The target is a NUDIX hydrolase, a member of an enzyme family that cleaves nucleoside diphosphates linked to other groups. Its binding site combines a cluster of glutamates, exposed strands, a small nonpolar loop patch and several basic side chains.

Target sequence: MAWPTHIVAAGGYVFDKKGNILIVKTHNRGWDCTGGQIEVGENIEEGVLREILEESGVRASVRCLVGIYSNVGQHMHYDEVTHVPTKVMFDFICDYVDGELKTSNETSEVIWVPKNDVLNYITAPASALRFKNVIEFDGRIHYCSYISKPKFKVLSSRFV

Starting design, an 81-residue helical minibinder: QDLDDLYDEAAFAFMFQPGPATKARLLSVLDRLLREREAQGGPDPDDAEDEKMVYDIIKQIARRHPGDAELQAALNRARFV

Computed backbone of the complex, before any changes:
Amino acid sequence: MAWPTHIVAAGGYVFDKKGNILIVKTHNRGWDCTGGQIEVGENIEEGVLREILEESGVRASVRCLVGIYSNVGQHMHYDEVTHVPTKVMFDFICDYVDGELKTSNETSEVIWVPKNDVLNYITAPASALRFKNVIEFDGRIHYCSYISKPKFKVLSSRFV
Amino acid sequence: QDLDDLYDEAAFAFMFQPGPATKARLLSVLDRLLREREAQGGPDPDDAEDEKMVYDIIKQIARRHPGDAELQAALNRARFV
């Protein structure tokens, strides 16, 4: 019997003083926010701030939590129990503090884009959903479950 | 059993109990996963979250074992696939 696994990650959506949002491109062609897995021994905000710095050269501060997401892999509601890791993700709006934009071993491009243009860069459906929440954030936390495989589907969505 | 599941299991087994057997399994499963992605022409954009998490797991492991050349090489390979 396989060990149960759970993955905790965070997305960092960094804004500059002009309202531009930071996006990064990985070496394999995708644009997204900064962020990544929370490592053993750090809290969620520590993890997102570490990933922002590592991926972009930016030092940021967390402004607020804006979304909590779960992804149960390929299974639908009422499907058999699976061994696929459950992913729990926390999205934060962050504010630029300092640092010069730089790529990393992980990222090939790092840019500021106007808030109203950012969805033109985002191709992955789950990323687009989470970016849309950030752009439209009104003080309520998006509490949402979705699956990505075999096709992107929102299972439940509400604001709390 | 899906290769992503096998990779997650092997990674957590290695982190829980580092040793030659758990390391060999982790590297073997990761190698299979990366070869599969290379064969399909790179990562699937619809799987961007999974692709990021594969990389982040080996990054965490390699950071905790900085003197292990095999884990460092695995991390280096994973960033480009």

The binder's third helix runs past the target's Gly35 to Gln37 strand and the acidic group of Glu39, Glu51, Glu54, Glu55 and Glu106. Its first helix lies by target Val84 and Pro85, and its fourth reaches target His27 and Asn105. All structures and binding effects described here come from computation, and none is an experimental observation. Each trial makes a mutation in the parent sequence, meaning the best design so far, and is compared with it.

Problem 1. Binder Asp5, in the first helix, rests against target Val84. If we introduce Asp5Gly, does predicted binding go down?

Solution. No, it goes up, and Asp5Gly enters the parent sequence. Gly5 only grazes target His83 and Pro85. Binder Asp4 and Asp50 lose their salt bridges to target Lys149, and binder Met53 leaves target Lys87. These losses do not explain a gain, but removing a carboxylate from beside a nonpolar patch may help.

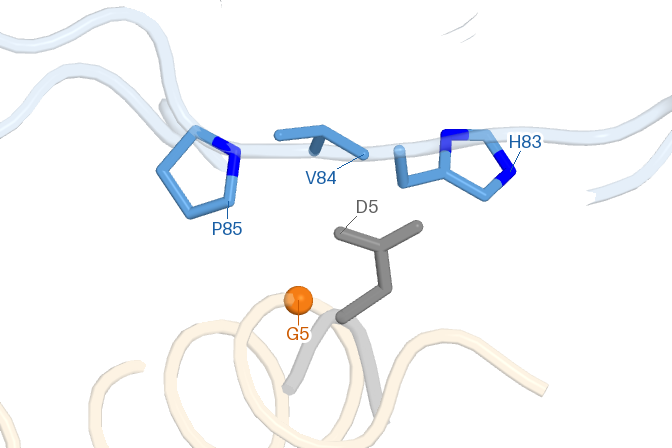
Asp5Gly near target His83, Val84 and Pro85, with the old side chain in gray, the new residue in orange and target residues in blue. Only one of the repeated predictions is pictured each time, with dashes for its possible hydrogen bonds; the text counts only contacts that most of the models share.

Problem 2. Binder Pro43 sits in a loop and leans on target Asn28 and Arg29. How would you describe the impact of Pro43Asp on binding?

Solution. Negligible, according to the prediction, so the parent sequence stays. Asp43 finds no lasting partner, while binder Pro45 comes to rest on target Ala124. The contacts of Pro43 appear dispensable, or the new one may compensate.

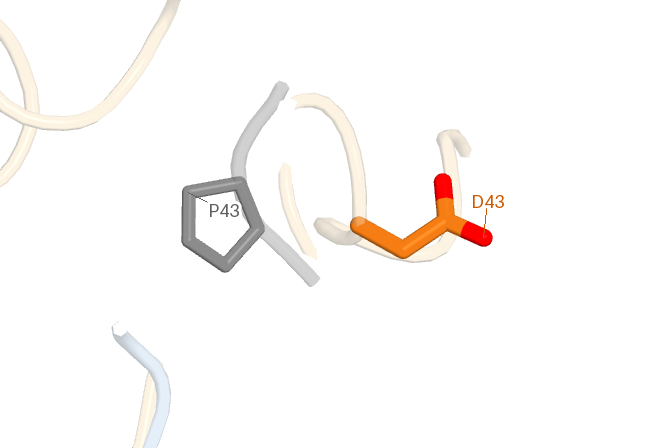
Pro43Asp, with the old binder laid onto the new pose and no target residue near enough to draw.

Problem 3. Binder Asp56, in the third helix, lies against target Gln37 and hydrogen-bonds to its backbone, close to the like charges of target Glu51 and Glu106. Does Asp56Thr give the target a stronger partner than the parent sequence?

Solution. No, a far weaker one is predicted, and Asp56 stays. The binder can no longer be placed reliably, so no new contacts can be described. The backbone hydrogen bond may be worth more than any relief from charge repulsion.

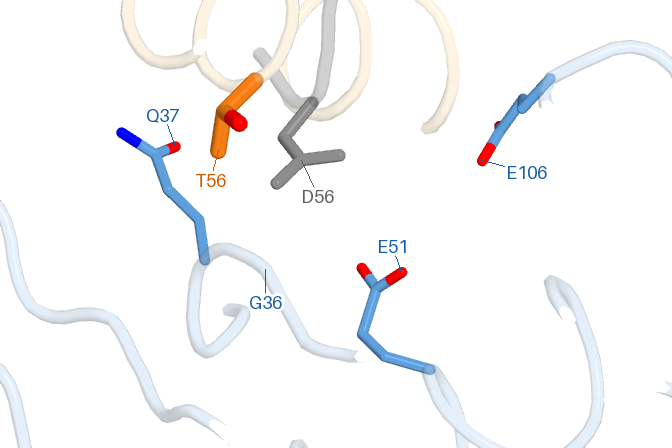
Asp56Thr with target Gly36, Gln37, Glu51 and Glu106.

Problem 4. Alanine favors helices and carries no charge, though its side chain cannot form the hydrogen bond that binder Asp56 makes to target Gln37. Can Asp56Ala be regarded as beneficial for engagement of the target?

Solution. No, it is predicted to be highly detrimental and is set aside. Again the complex has no dependable arrangement. Since a good helix former also fares badly, threonine's poor fit to helices is unlikely to be the whole reason for the previous result.

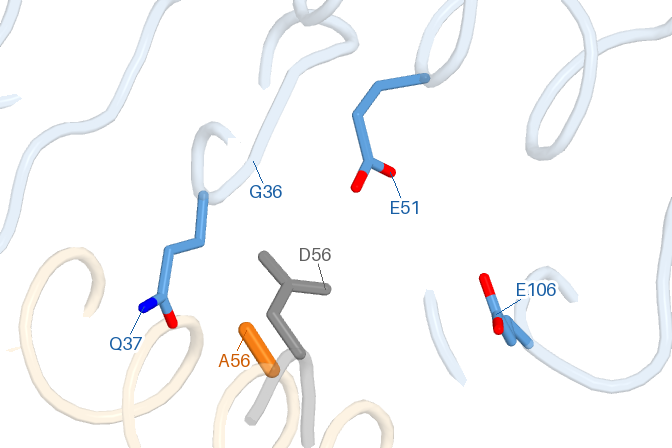
Asp56Ala beside target Gly36, Gln37, Glu51 and Glu106.

Problem 5. Serine offers a small, neutral hydroxyl where binder Asp56 meets the backbone of target Gln37. If we introduce Asp56Ser, does binding go down?

Solution. Yes, predicted binding drops, though less steeply than with threonine or alanine, and the parent sequence is unchanged. The binder's placement is uncertain here too. A small polar group may be a partial substitute for aspartate, but there are no trustworthy contacts to confirm it.

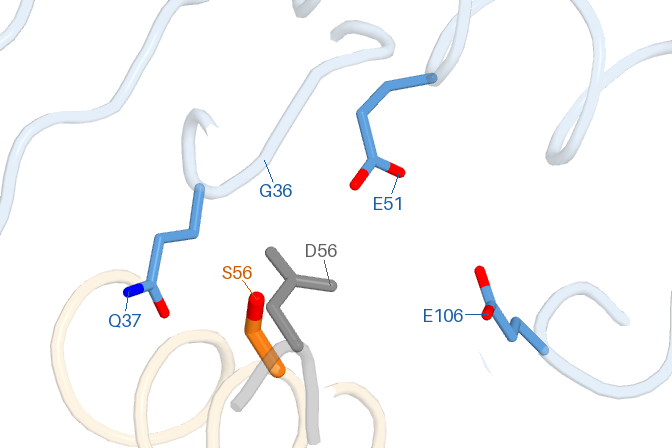
Asp56Ser among target Gly36, Gln37, Glu51 and Glu106.

Problem 6. Binder Asp2, in the loop before the first helix, touches target Tyr78 and Val84 and makes a backbone hydrogen bond to that tyrosine. How would you describe the impact of Asp2Asn on binding?

Solution. Positive, as modelled, and Asp2Asn is carried forward. Asn2 only brushes target Tyr78 and Thr82, while binder Asp46 gains a contact with target Pro125. The thinner local contacts offer no clear explanation, although this end of the binder may do better with less negative charge.

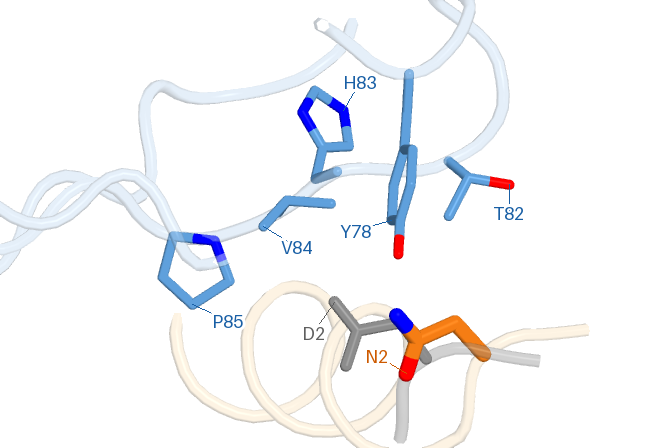
Asp2Asn with target Tyr78, Thr82, His83, Val84 and Pro85.

Problem 7. Binder Lys52, in the third helix, forms salt bridges with target Glu51, Glu55 and Glu106 and a hydrogen bond to the backbone of target Gly35. It also presses against the positively charged target Arg29. Does Lys52Ser give the target a stronger partner?

Solution. No, the computed partner is much weaker, so Lys52 stays. Ser52 keeps only a glancing contact with Arg29. Binder Glu51 also loses touch with that arginine, and binder Met53 with target Ala9. Serine probably lacks both the reach and the charge to satisfy the glutamate cluster.

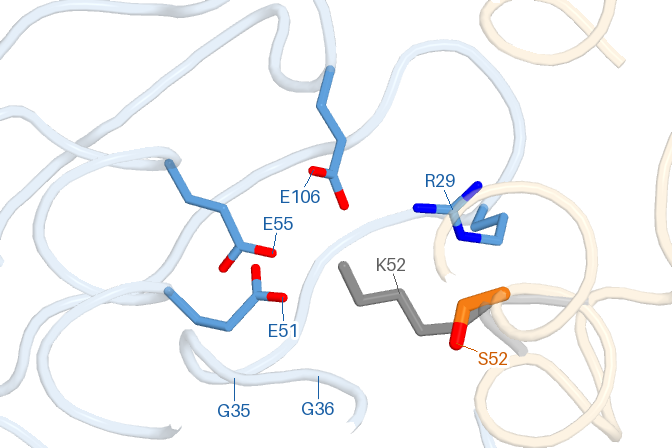
Lys52Ser with target Arg29, Gly35, Gly36, Glu51, Glu55 and Glu106.

Problem 8. Tyrosine would put a large ring and a hydroxyl where binder Asp56 bonds to the backbone of target Gln37. Can Asp56Tyr be regarded as beneficial for engagement?

Solution. No, it is strongly detrimental in the model, which yields no reliable bound structure, and the mutation is dropped. Small, branched, polar and aromatic replacements all fall short. This suggests that aspartate's particular shape and hydrogen bonding matter, despite its acidic neighbors.

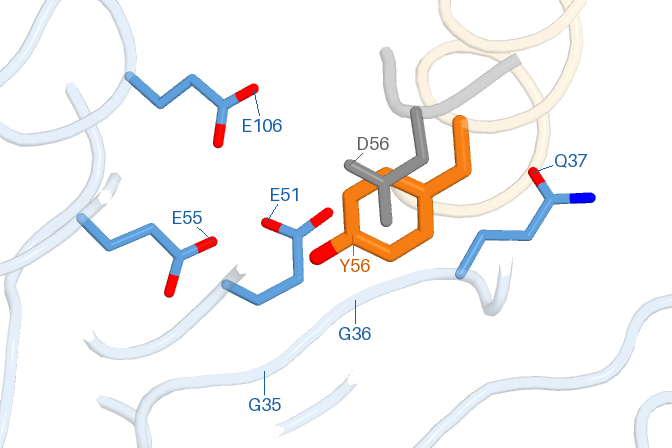
Asp56Tyr with target Gly35, Gly36, Gln37, Glu51, Glu55 and Glu106.

Problem 9. Binder Asp8, in the first helix, sits against target Pro85. If we introduce Asp8Phe, does binding go down?

Solution. No, predicted binding holds steady, and the parent sequence keeps Asp8. Phe8 contacts target Ile7 as well as Pro85, but binder Gln60 loses its hydrogen bond to the backbone of target Val40. The gain and the loss may roughly cancel.

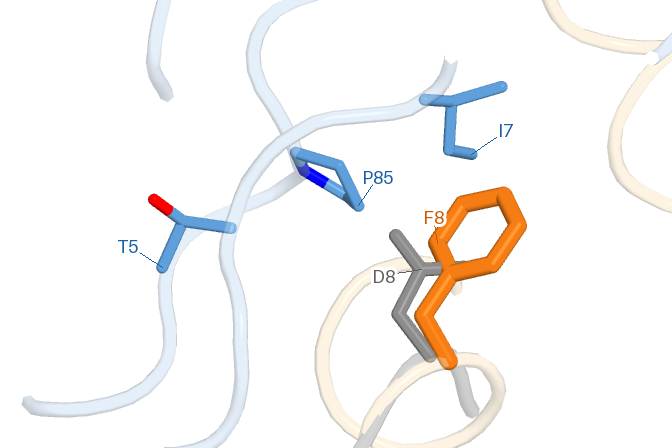
Asp8Phe near target Thr5, Ile7 and Pro85.

Problem 10. Binder Asn76, in the fourth helix, just reaches target Asn105. How would you describe the impact of Asn76Tyr on binding?

Solution. Most likely negligible, by the prediction, and it is not adopted. Tyr76 makes no consistent contact with the target. The position seems too peripheral for a larger side chain to add anything.

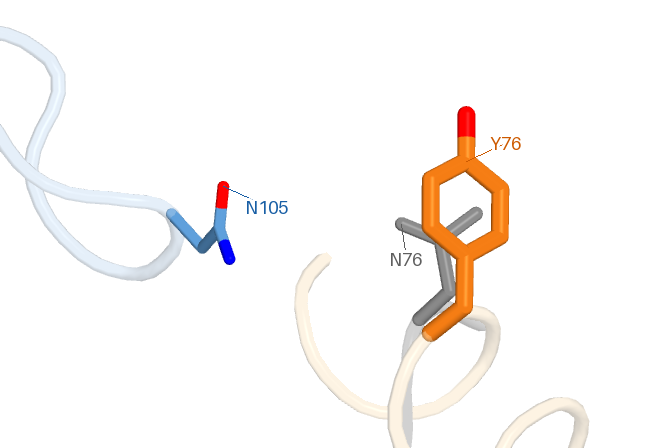
Asn76Tyr with target Asn105.

Problem 11. The binder's own Glu51, in the third helix, lies along target Arg29. Does Glu51Tyr give the target a stronger partner than the parent sequence?

Solution. No, an equivalent one is predicted, so the glutamate remains. Tyr51 lies along the same arginine. Elsewhere, binder Asp8 and Val81 gain hydrogen bonds to target Thr5 and Asn28, respectively, and binder Pro45 meets target Ala124, while binder Glu49 and Met53 part from target Met89 and Ala9. Either side chain apparently gives Arg29 an adequate surface.

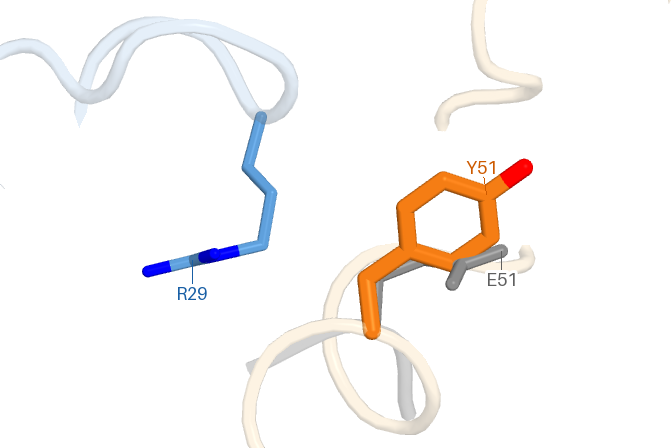
Binder Glu51Tyr beside target Arg29.

Problem 12. Binder Phe80, in the fourth helix, rests on target His27 and makes a backbone hydrogen bond to target Asn28. Can Phe80Lys be regarded as beneficial for engagement?

Solution. No, it is computed to be detrimental, and Phe80 stays. Lys80 has no stable hold on the target. Binder Glu49 gains a salt bridge to target Lys87, but binder Asp46 leaves target Pro125. The ring probably seats this end of the binder in a way that a flexible, charged chain cannot.

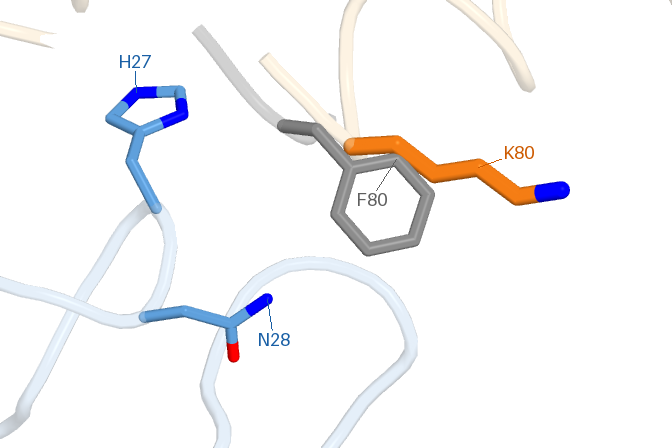
Phe80Lys with target His27 and Asn28.

Problem 13. Binder Arg63, in the third helix, forms salt bridges with target Glu39 and Glu54, near the like charge of target Arg50. If we introduce Arg63Tyr, does binding go down?

Solution. Yes, predicted binding falls sharply, and Arg63 is retained. The model cannot settle on a position for the binder. The salt bridges presumably outweigh the repulsion from Arg50, and a neutral ring cannot replace them.

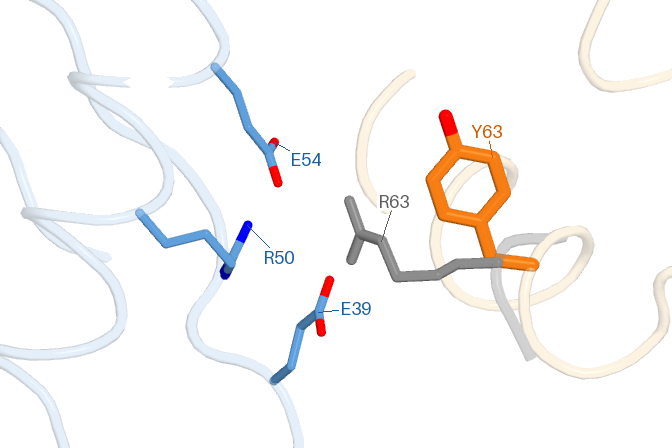
Arg63Tyr with target Glu39, Arg50 and Glu54.

Problem 14. Binder Glu9, in the first helix, has only a faint contact with the target's Val81. How would you describe the impact of Glu9Ser on binding?

Solution. The expected impact is negligible, and the parent sequence stands. Ser9 skims target Ala2 and Trp3. One marginal contact replaces another, which suggests that little depends on this side chain.

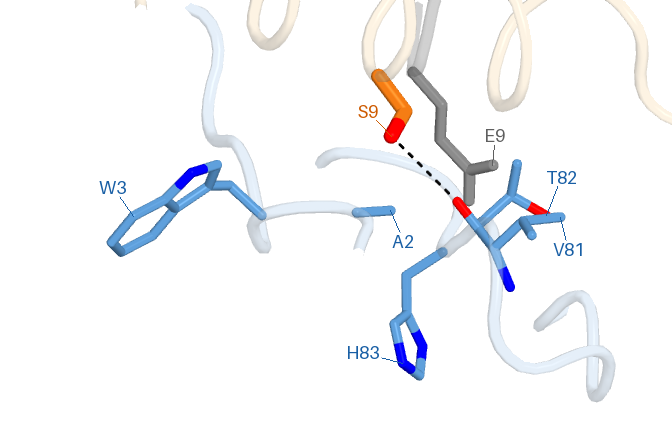
Glu9Ser with target Ala2, Trp3, Val81, Thr82 and His83.

Problem 15. In the current parent sequence, binder Asp4 in the first helix again forms a salt bridge with target Lys149. Does Asp4Tyr give the target a stronger partner?

Solution. Yes, a stronger partner is predicted, and Asp4Tyr joins the parent sequence. Tyr4 gives up the salt bridge and lightly touches target His83 and Pro85. Binder Asp8 gains a hydrogen bond to target Thr5, and binder Met53 shifts from target Ala9 to Pro85. Binder Asp46 loses its contact with target Pro125, and binder Gln60 its bond to the backbone of target Val40. The contacts are a mixed guide, but a ring may suit this loop better than a carboxylate does.

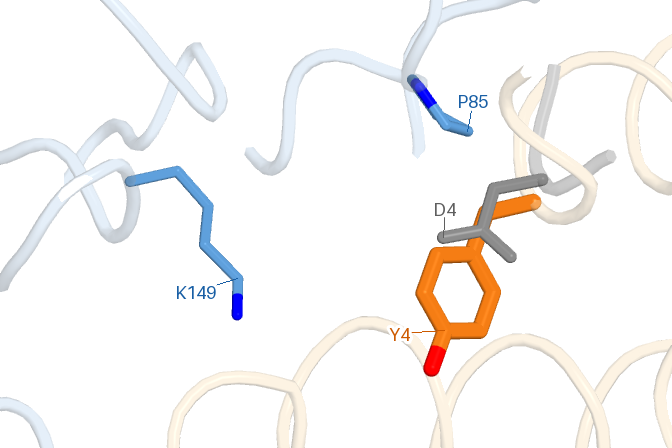
Asp4Tyr with target Pro85 and Lys149.

Problem 16. Binder Tyr4 makes only light contact with target His83 and Pro85. Can Tyr4Gly, which removes the side chain, be regarded as beneficial for engagement?

Solution. No, the modelled effect is detrimental, so Tyr4 is kept. Gly4 has no persistent target contact. The links from binder Asp8, Asp44 and Met53 to target Thr5, Lys149 and Pro85, respectively, disappear, although Met53 reaches target Lys87 and binder Gln60 and Arg64 bond to the backbone of target Val40. The ring may help position the helix, and a glycine next to binder Gly5 may also loosen it.

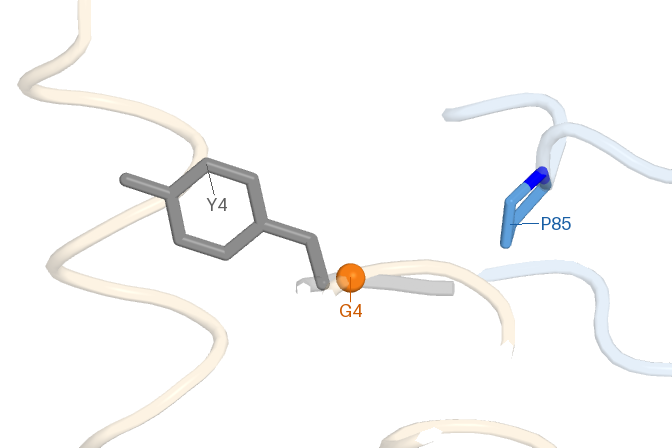
Tyr4Gly near target Pro85.

Problem 17. Phenylalanine keeps the ring of binder Tyr4, which grazes target His83 and Pro85, and omits its hydroxyl. If we introduce Tyr4Phe, does binding go down?

Solution. No, predicted binding rises, and Tyr4Phe is carried forward. Phe4 nestles against target Val84 and Pro85, while binder Met53 trades Pro85 for target Ala9, Gly36 and Gln37. Without a hydroxyl to keep solvated, the ring can probably sit closer to the nonpolar patch. A preference for nonpolar bulk would also explain why tyrosine outranks both aspartate and glycine.

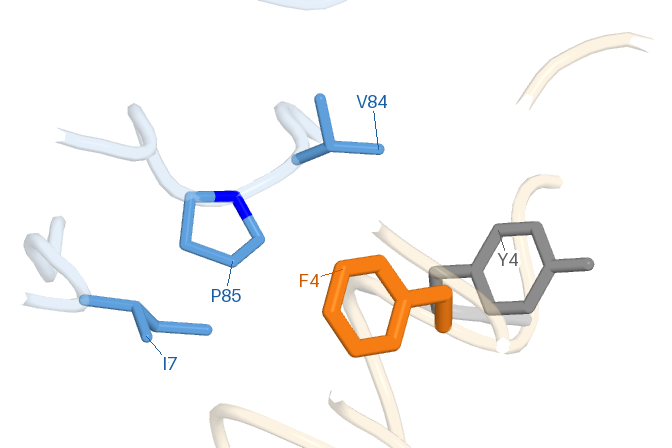
Tyr4Phe with target Ile7, Val84 and Pro85.

Problem 18. Binder Lys59, in the third helix, forms salt bridges with target Glu51 and Glu54, close to the positive charge of target Arg50. How would you describe the impact of Lys59Asn on binding?

Solution. Strongly negative, the prediction says, and Lys59 stays. Asn59 scarcely reaches target Glu106, and the salt bridges are gone. Binder Phe4, Glu9 and Met53 lose contact with target Pro85, Ala2 and Ala9, respectively, and new contacts made by binder Glu49, Met53 and Val81 do not make up the difference. As at binder position 52, the acidic surface seems to need a long, positive side chain.

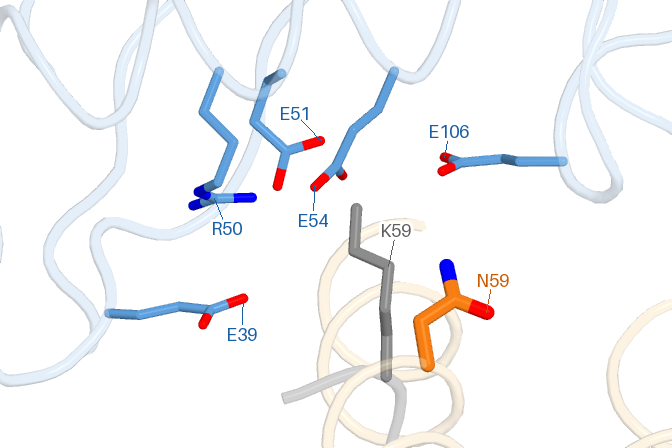
Lys59Asn with target Glu39, Arg50, Glu51, Glu54 and Glu106.

The best design in the series carries Asp2Asn/Asp4Phe/Asp5Gly and is predicted to bind far better than the starting design.

Its sequence is: QNLFGLYDEAAFAFMFQPGPATKARLLSVLDRLLREREAQGGPDPDDAEDEKMVYDIIKQIARRHPGDAELQAALNRARFV

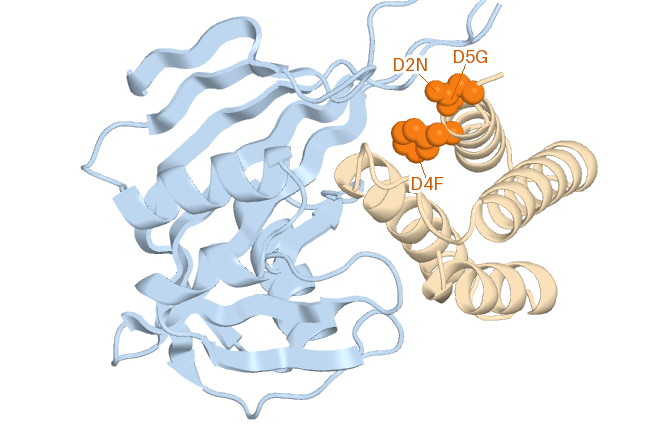
The whole final complex, with the target in pale blue, the binder in pale orange and the side chains that differ from the start as orange spheres.

The predictions favor a binder whose third helix carries the interface. Long, positive side chains at binder Lys52, Lys59 and Arg63 meet the target's glutamates, and binder Asp56 bonds to the backbone of target Gln37. In the same helix, Glu49 engages target Asn71, Arg130 and Tyr146, Asp50 pairs with target Lys87, and Met53 covers target Ile7 and Ala9, although no trial tests those positions directly.

On the flanks, the predictions favor nonpolar rings, with binder Phe4 on target Val84 and Pro85 and binder Phe80 on target His27. They also prefer neutral Asn2 and Gly5 to the binder's original aspartates. Binder positions 8, 9, 43, 51 and 76 tolerate the replacements tried without gaining from them. The changes to avoid, on this computed evidence, are neutralizing Lys52, Lys59 or Arg63, removing the ring at position 4 or 80, and replacing Asp56 merely because it sits near other acids.